The target is a lipocalin-like domain-containing protein from Hyphomicrobiales.

Target sequence: MKTRTAQAALILMLVLVSGRTFGQSLSGMTGCWISMDFNPTSLLTDASNPASAEVVREKMLLTFDQIEGTEHLVFGRIYEWDKAGTYVLGPTYQNGAFNPAANFLTFGFPKGGLDHVTRTGAGQLLYVHTKSSTKSAMAVRPLRRIECSEFREQETLLLKRQEELRQND

Starting minibinder sequence: MTDDEKAEIAARIIKLALAVAKEASGDDKPFHVAAKQNEDGIWTVYFMDPITDEVKRRISAELERDGIPHEFVDLGQ

Predicted structure:
């Protein structure tokens, strides 16, 4: 009883707080986005050994679309590539949820990743990726909104590069 | 400062923070740290996991010793 009552009160409180903090909605976070620069990604090849830490420089290109017929579910299509030009990852497809009380998106991955996205301003997001295993990773990527026509142009270039890398393998 | 120099400093910050956190906890659990230099030259060090003020103080002391201007941001709960 106390646990259920506390959960209900917490949920209600979060809803009330979110109503007071808005201008912000899922619509402010949907659409097409690109990272503002090549941002550092921390990689630990051995999570128990700090000396195994490496940093790679990565950019991110992505879309978020509200899933039709839902209030808070989101579909993402994500690309990532390194500054050194050695890989292009994606498209990665993911489902996530918008938390209106706390004004963020979360994405869970079957392979153990967790992503957290917050709005930091008009046309600005902060995308945080974490992964926990015997290897771990963390990335913090400021994003800017772009036109979806620009997204499609960048996507075309990335897919071409990905094919080039595969052929030269 | 070049992007390669920034990455090298970020890696140094990350290794330092991980070493301090591991020593303080006494275990091998993953600890997530990221570091990024903002436009004013300050290094923002991001944490996703719970971290005590004492561990932050120790990390800060090491970064100050290395002459690295910094601030901390807790992204986790």
């Amino acid at each position: 009883m106390k646990t259920r009552t506390a959960q209900a009160a917490l949920i209600l409180m979060l809803v009330l707080v979110s109503g007071r903090t808005f201008g912000q909605s899922l619509s402010g976070m949907t659409g097409c986005w690109i990272s503002m620069d090549f941002n550092p990604t921390s990689l630990l090849t051995d999570a128990s050994n700090p000396a195994s830490a490496e940093v790679v420089r990565e950019k991110m290109l992505l879309t978020f679309d509200q899933i039709e017929g839902t209030e808070h579910l989101v579909f993402g299509r994500i690309y990532e590539w390194d500054k050194a030009g050695t890989y292009v990852l994606g498209p990665t497809y993911q489902n996530g949820a918008f938390n209106p009380a706390a004004n963020f998106l979360t994405f869970g991955f079957p392979k153990g990743g967790l992503d957290h996205v917050t709005r930091t301003g008009a046309g600005q997001l902060l995308y945080v990726h974490t992964k926990s295993s015997t290897k771990s990773a963390m990335a913090v990527r400021p994003l800017r909104r772009i036109e979806c026509s620009e997204f499609r142009e960048q996507e075309t270039l990335l897919l071409k590069r990905q094919e080039e890398l595969r052929q030269n393998d | 400062m070049t992007d390669d120099e920034k990455a090298e400093i970020a890696a140094r910050i990350i290794k330092l923070a991980l070493a301090v956190a591991k020593e303080a906890s006494g275990d091998d659990k993953p600890f997530h740290v990221a570091a990024k230099q903002n436009e004013d030259g300050i290094w923002t060090v991001y944490f996703m996991d719970p971290i005590t003020d004492e561990v932050k103080r120790r990390i800060s002391a090491e970064l100050e010793r290395d002459g690295i201007p910094h601030e901390f941001v807790d992204l986790g709960q």

All structures and binding outcomes below were computed, and none was measured.

## Mutant 1: Leu18Met

Once Leu18Met was made, predicted binding stayed about level with the parent sequence, here the starting design. Leu18, in the binder's first helix, lay against target Leu44 and Pro50, and methionine met the same residues. Either nonpolar side chain seemed to suit this patch, and leucine was retained.

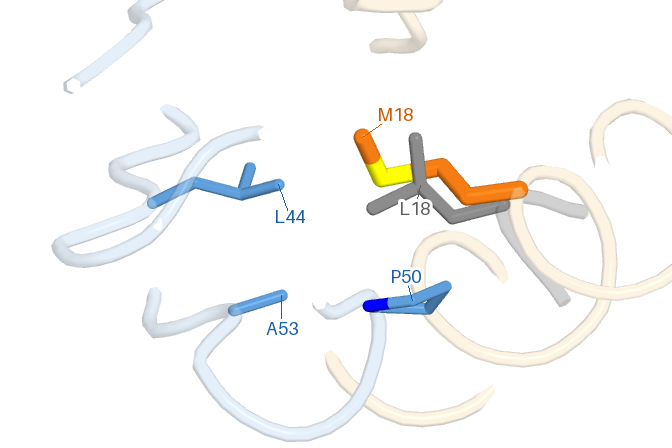
Leu18Met beside target Leu44, Pro50 and Ala53, with the old side chain gray, the new one orange and the target's residues blue. Here and below, any dashes link polar atoms that lie close in one sampled model; the text goes by what most predictions agree on, which may be fewer bonds.

## Mutant 2: Lys22Leu

Following Lys22Leu, the binder was expected to hold the target about as tightly as before. Lys22, further along the helix, rested on target Pro50, while leucine touched both Pro50 and Ser48. The positive charge thus appeared dispensable, but the change brought no advantage and was not kept.

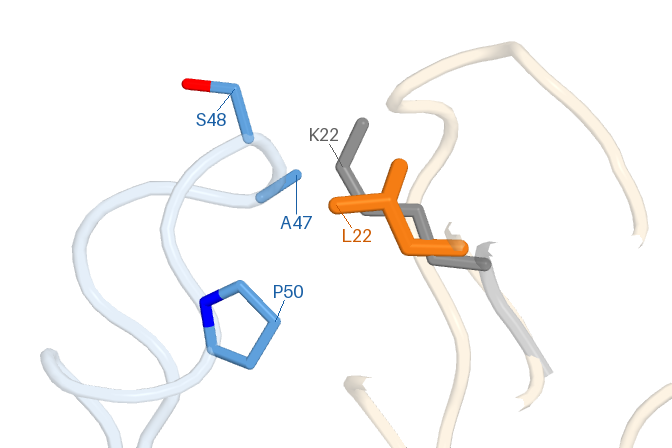
Lys22Leu near target Ala47, Ser48 and Pro50.

## Mutant 3: Ile14Leu + Lys36Leu

Judged against the parent sequence, Ile14Leu + Lys36Leu improved predicted binding. In the helix, Ile14 had contacted target Ser42, whereas leucine only grazed Ala53, Glu54 and Val55. In the binder's first strand, Lys36 had hydrogen-bonded to target Asn39 and leaned on Pro40 and Pro142. Leucine gave up the hydrogen bond, kept both prolines and added Val140. A nonpolar side chain may suit that hydrophobic surface better, although neither change was tested alone. This mutant became the parent sequence.

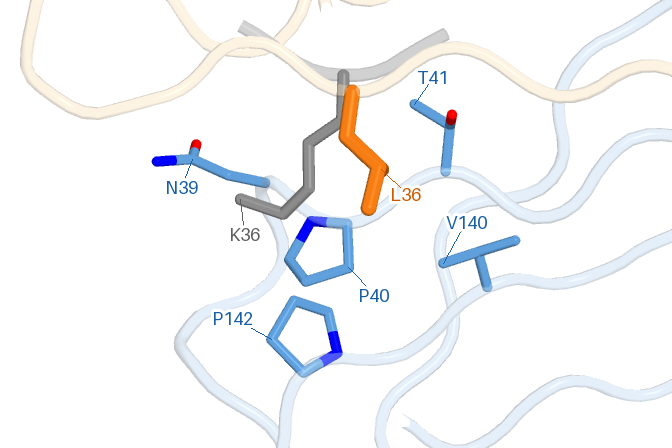
Lys36Leu among target Asn39, Pro40, Val140 and Pro142.

## Mutant 4: Lys22Arg

With Lys22Arg, predicted binding suffered. Arginine kept the contact with target Pro50 and also reached Ser48, hydrogen-bonding to its backbone. Elsewhere, binder Pro30 met target Ala47, while binder Lys15 lost target Ala51. The helix may have settled less favorably, but the contacts did not clearly explain the decline. Lysine stayed.

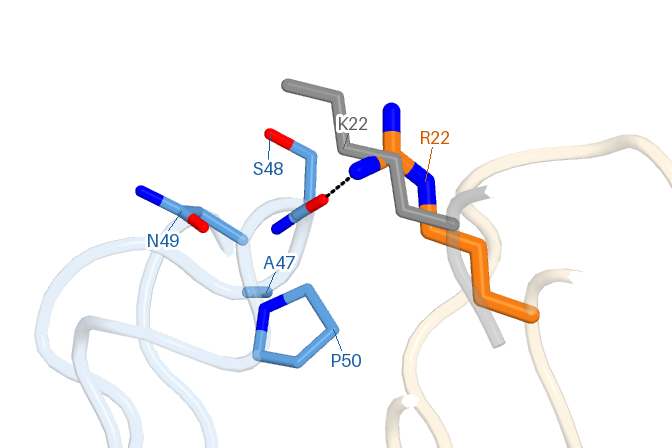
Lys22Arg alongside target Ala47, Ser48, Asn49 and Pro50.

## Mutant 5: Ala7Tyr

The Ala7Tyr mutant was predicted to bind about as well as the parent sequence. Ala7, early in the binder's helix, touched target Arg57, and tyrosine extended this contact to Val55. There was apparently room for a ring but little gain from it in this setting, so the change was set aside.

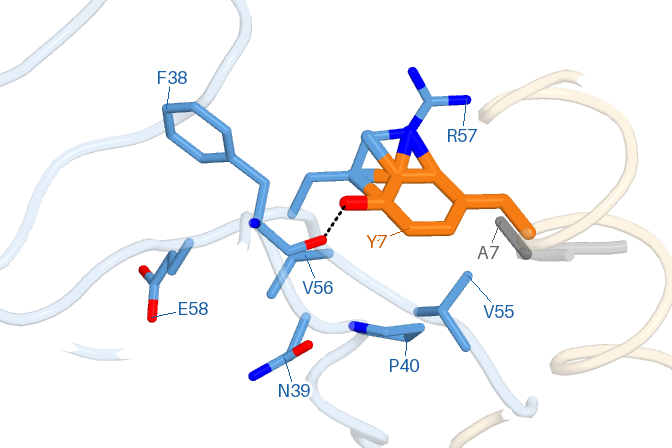
Ala7Tyr with target Phe38, Asn39, Pro40, Val55 and Arg57.

## Mutant 6: Ala35Leu + Gln37Arg

Once Ala35Leu + Gln37Arg was introduced, the modelled interaction strengthened. Both positions lay in the binder's first strand, and neither had made a consistent target contact. Afterwards, Leu35 only brushed target Pro40, and Arg37 still had no stable partner.

The differences appeared elsewhere: binder Ala10, Leu14 and Ala34 gained contacts with target Val55, Ala53 and Ala139, respectively, while binder Leu36 lost target Pro40. This suggested an indirect effect on how the binder was seated, which could not be assigned to either change. Both entered the parent sequence.

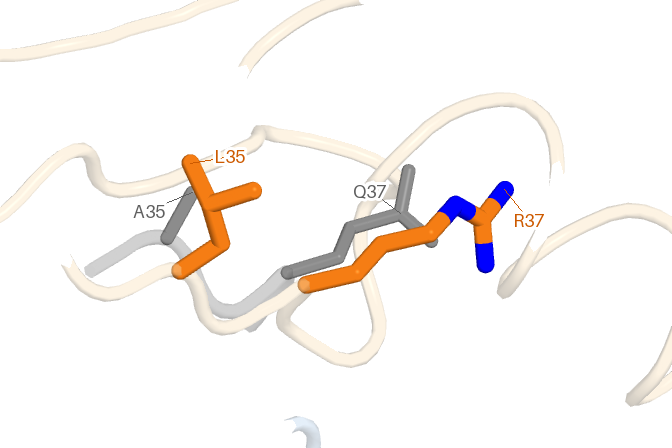
Ala35Leu + Gln37Arg, with no target residue close enough to be drawn.

## Mutant 7: Lys15Leu + Leu36Ala

Following Lys15Leu + Leu36Ala, predicted binding was far weaker, and the binder could not be placed reliably on the target. In the parent sequence, helix residue Lys15 contacted target Ala51 and Ala53, and Leu36 contacted target Asn39, Val140 and Pro142. Alanine was probably too short to cover the latter patch, though removing the lysine may also have mattered. Neither change was kept.

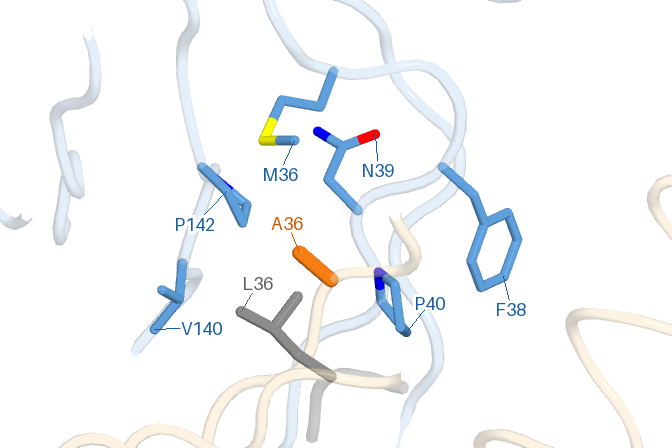
Leu36Ala near target Asn39, Pro40, Val140 and Pro142.

## Mutant 8: Ala34Val + Leu36Ile

Compared with the parent sequence, Ala34Val + Leu36Ile greatly diminished predicted binding, and no dependable complex emerged. Binder Ala34 had nestled against target Met138, Ala139 and Val140, next to the patch covered by Leu36. Valine and isoleucine generally suit strands, but both branch close to the backbone and may have crowded this snug surface. The pair was dropped.

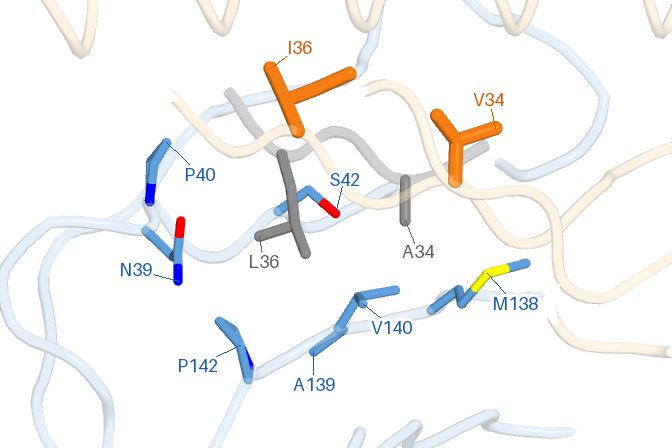
Ala34Val + Leu36Ile with target Ser42, Met138, Ala139, Val140 and Pro142.

## Mutant 9: Ala7Tyr

The Ala7Tyr mutant, now carrying Leu35 and Arg37, was expected to bind more tightly than the parent sequence. Where alanine touched only target Arg57, tyrosine lay against Phe38, Pro40, Val55 and Arg57 and hydrogen-bonded to the backbone of Asn39. Binder Lys6 and Trp43 also met target Phe38, and binder Ala11 met Val55, although binder Asp3 and Leu36 lost their packing against target Lys83 and Asn39, respectively.

A ring with a polar tip seemed well suited to this mixture of nonpolar side chains and exposed backbone. The same change had been neutral in mutant 5, so its value apparently depended on the intervening strand changes. Tyr7 joined the parent sequence.

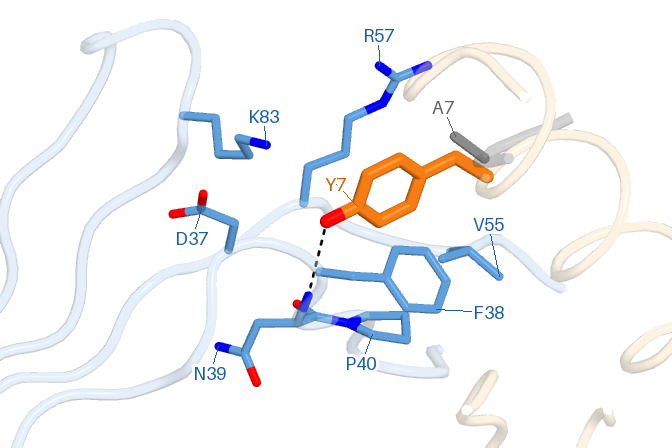
Ala7Tyr among target Phe38, Asn39, Pro40, Val55 and Arg57.

## Mutant 10: Leu14Ile + Lys22Arg

In the case of Leu14Ile + Lys22Arg, predicted binding suffered badly. Binder Leu14 had spanned target Ser42, Ala53 and Val55, but isoleucine reached only Ser42. Arg22 again hydrogen-bonded to the backbone of target Ser48. Meanwhile, binder Lys6 and Tyr7 lost target Phe38, and Tyr7 lost its bond to Asn39. Arginine had already been unfavorable alone, and the narrower reach of isoleucine may have added to the cost. The parent sequence stood.

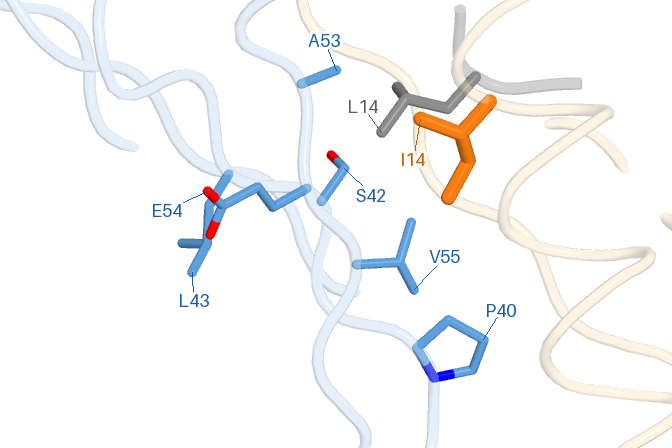
Leu14Ile near target Ser42, Ala53 and Val55.

## Mutant 11: His32Trp

The His32Trp mutant was predicted to bind far less tightly than the parent sequence. His32, in a binder loop, had hydrogen-bonded to target Ser132 and the backbone of Lys131 while resting against Ser136 and Met138. Tryptophan touched target Thr130, Ser132 and Met138 but made neither bond. The site probably needed the compact ring and paired nitrogens of histidine, which was retained.

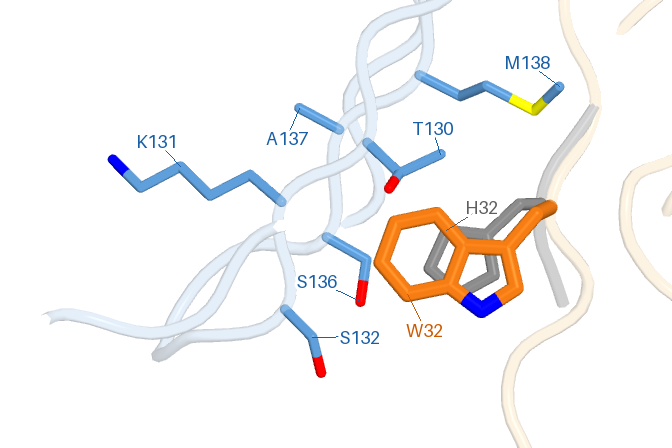
His32Trp beside target Thr130, Lys131, Ser132, Ser136 and Met138.

## Mutant 12: Leu18Phe + Ala34Val

Once Leu18Phe + Ala34Val was made, the computed interaction was severely undermined, leaving no trustworthy bound arrangement. Phenylalanine put a rigid ring where leucine had met target Leu44 and Pro50, and valine again added bulk opposite target Met138, Ala139 and Val140. The resemblance to mutant 8 cast suspicion on valine without isolating it. Both changes were discarded.

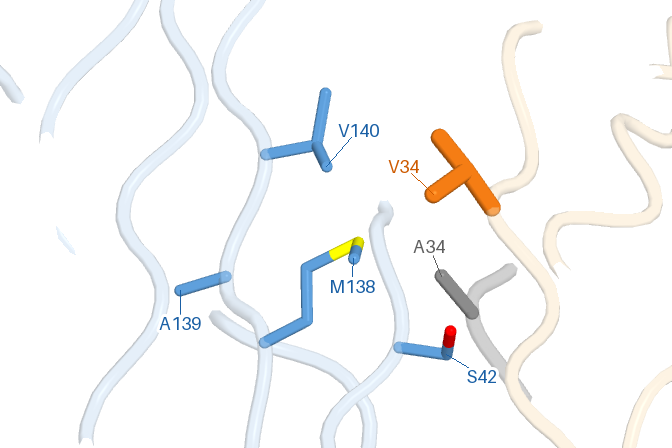
Ala34Val facing target Ser42, Met138, Ala139 and Val140.

## Mutant 13: Tyr7Asp + Leu36Thr

Following Tyr7Asp + Leu36Thr, the binder was expected to hold the target much more weakly. Aspartate formed a salt bridge with target Arg57 but lost tyrosine's contacts with Phe38, Asn39, Pro40 and Val55. Binder Asp4 lost its own bridge to Arg57, and binder Lys6 brought a like charge near that arginine, so the new pairing probably gained little. Thr36 still touched target Val140 and Pro142, though with less nonpolar surface to offer than leucine. The mutant was not carried forward.

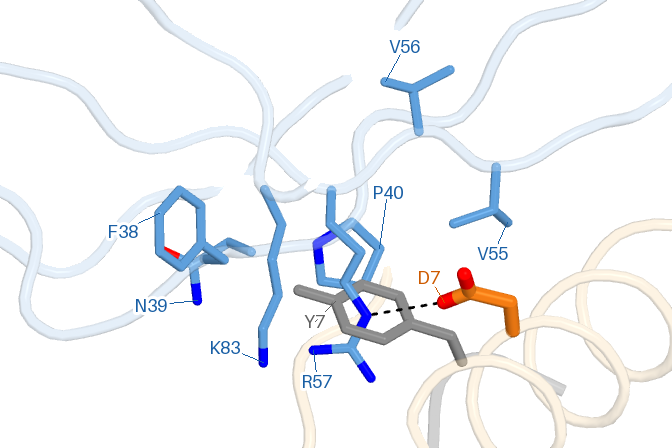
Tyr7Asp with target Phe38, Asn39, Pro40, Val55 and Arg57.

## Mutant 14: Asp4Trp + Ala34Phe

Relative to the parent sequence, Asp4Trp + Ala34Phe sharply reduced predicted binding, and the binder's placement became uncertain. Tryptophan removed the charge near the start of the helix that had paired with target Arg57. Phenylalanine introduced a large ring where a methyl group had fitted against target Met138, Ala139 and Val140. Either could have been responsible, and neither was kept.

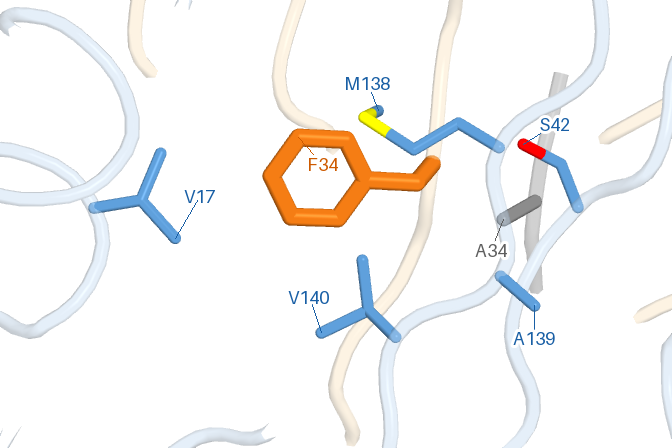
Ala34Phe near target Ser42, Met138, Ala139 and Val140.

## Mutant 15: Ala34Phe + Leu36Glu

With Ala34Phe + Leu36Glu, predicted binding fell steeply, and the binder docked differently. Phe34 lay against target Thr92, Gln94, Phe109 and Pro110 instead of the strand around Ala139. Glu36 found no lasting partner, whereas leucine had covered target Val140 and Pro142. Excess bulk, a charge facing a hydrophobic patch, or both may have displaced the binder. The parent sequence was unchanged.

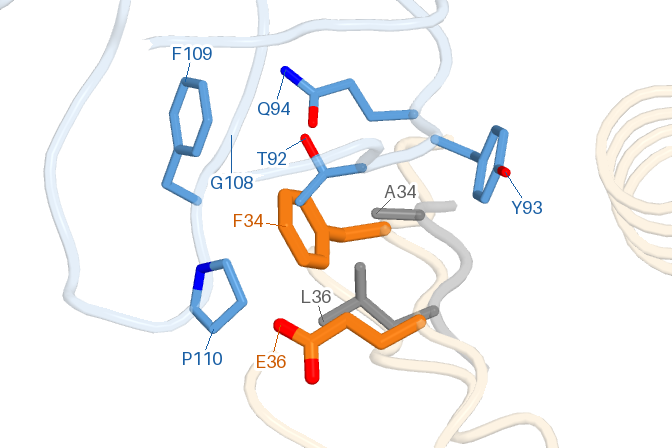
Ala34Phe + Leu36Glu, with the old binder laid onto the new pose, near target Thr92, Gln94, Phe109 and Pro110.

## Mutant 16: Tyr7Ile + Arg37Phe

The Tyr7Ile + Arg37Phe mutant was expected to bind less tightly than the parent sequence. Of tyrosine's target partners, isoleucine kept only Arg57, probably because it lacked both the reach and the hydroxyl group. Binder Arg37 had skimmed target Phe38, while phenylalanine made no consistent contact. The salt bridge to target Arg57 also passed from binder Asp4 to Asp3. Losing tyrosine seemed the likelier cause, though it was not isolated, and both changes were dropped.

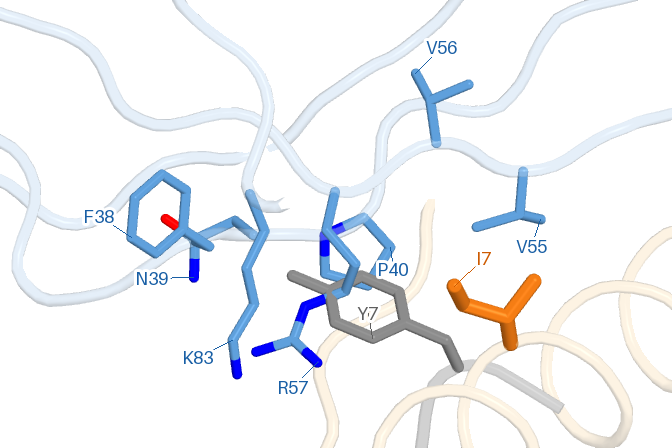
Tyr7Ile beside target Phe38, Asn39, Pro40, Val55 and Arg57.

## Mutant 17: Ala10Glu + Lys22His

Once Ala10Glu + Lys22His was introduced, the predicted interaction weakened greatly, and no reliable complex was obtained. In the helix, Ala10 had faced target Val55, and Lys22 had lain along target Ser48 and Pro50. A larger, charged residue against valine was a plausible cause, but histidine could also have contributed, since position 22 had accepted leucine and not arginine. Neither change was adopted.

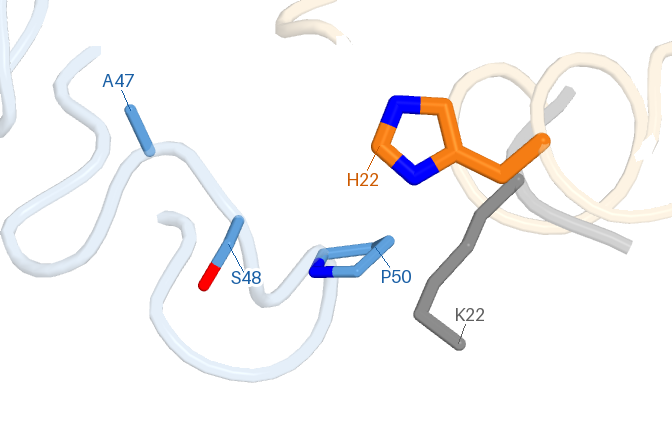
Lys22His near target Ala47, Ser48 and Pro50.

## Mutant 18: Phe31Tyr

Following Phe31Tyr, the binder was predicted to bind far less tightly. Phe31, in a binder loop, had made only glancing contact with target Leu44, and tyrosine made none that persisted. Further away, binder Lys6 and Tyr7 lost target Phe38, and Tyr7 lost its hydrogen bond to Asn39, while binder Lys22 gained one to the backbone of target Ser48. The added hydroxyl may have altered how the binder sat, but local contacts did not explain so large a loss. Phenylalanine stayed.

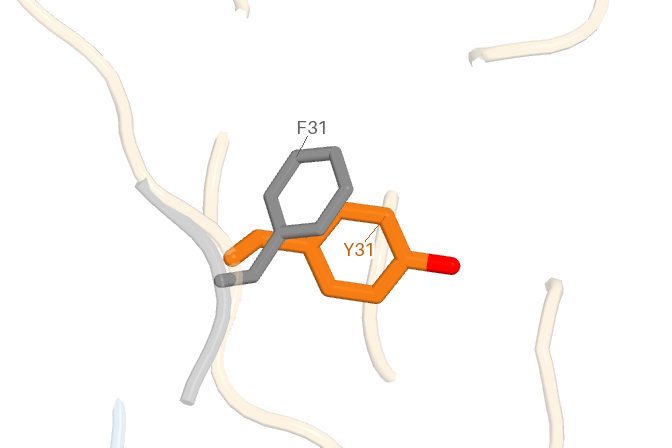
Phe31Tyr, with no target residue near enough to be drawn.

## The resulting design

The best design was mutant 9, carrying Ala7Tyr + Ile14Leu + Ala35Leu + Lys36Leu + Gln37Arg. Its predicted binding was far better than that of the starting design, and its interface was modelled with confidence.

Final sequence: MTDDEKYEIAARILKLALAVAKEASGDDKPFHVALLRNEDGIWTVYFMDPITDEVKRRISAELERDGIPHEFVDLGQ

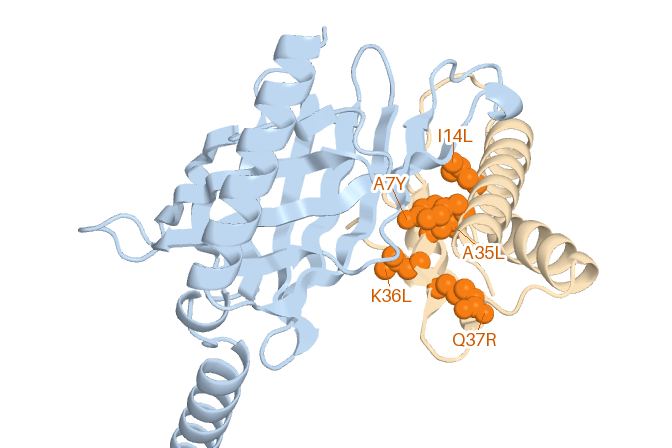
The whole final complex, with the target pale blue, the binder pale orange and the side chains that differ from the start as orange spheres.

Along the binder's helix, the predictions favored tyrosine at position 7, reaching target Phe38, Asn39 and Pro40, when accompanied by binder Leu35 and Arg37. The preferred helix also placed alanines at 10 and 11 and leucine at 14 against target Val55, with acidic residues at 3 and 4 pairing with target Lys83 and Arg57. Position 18 accepted leucine or methionine, and position 22 lysine or leucine.

In the binder's first strand and the loop before it, the predictions favored phenylalanine at 31, a hydrogen-bonding histidine at 32, a small alanine at 34 and a nonpolar leucine at 36 over target Val140 and Pro142. The backbone of binder Val33 hydrogen-bonded to target Ser42 in both the starting and final designs.

Single changes argued against arginine at 22, tyrosine at 31 and tryptophan at 32. With less certainty, because the changes came in pairs, the predictions also favored avoiding bulk at 34, a charge at 10 and any of the tested replacements for Tyr7 or Leu36.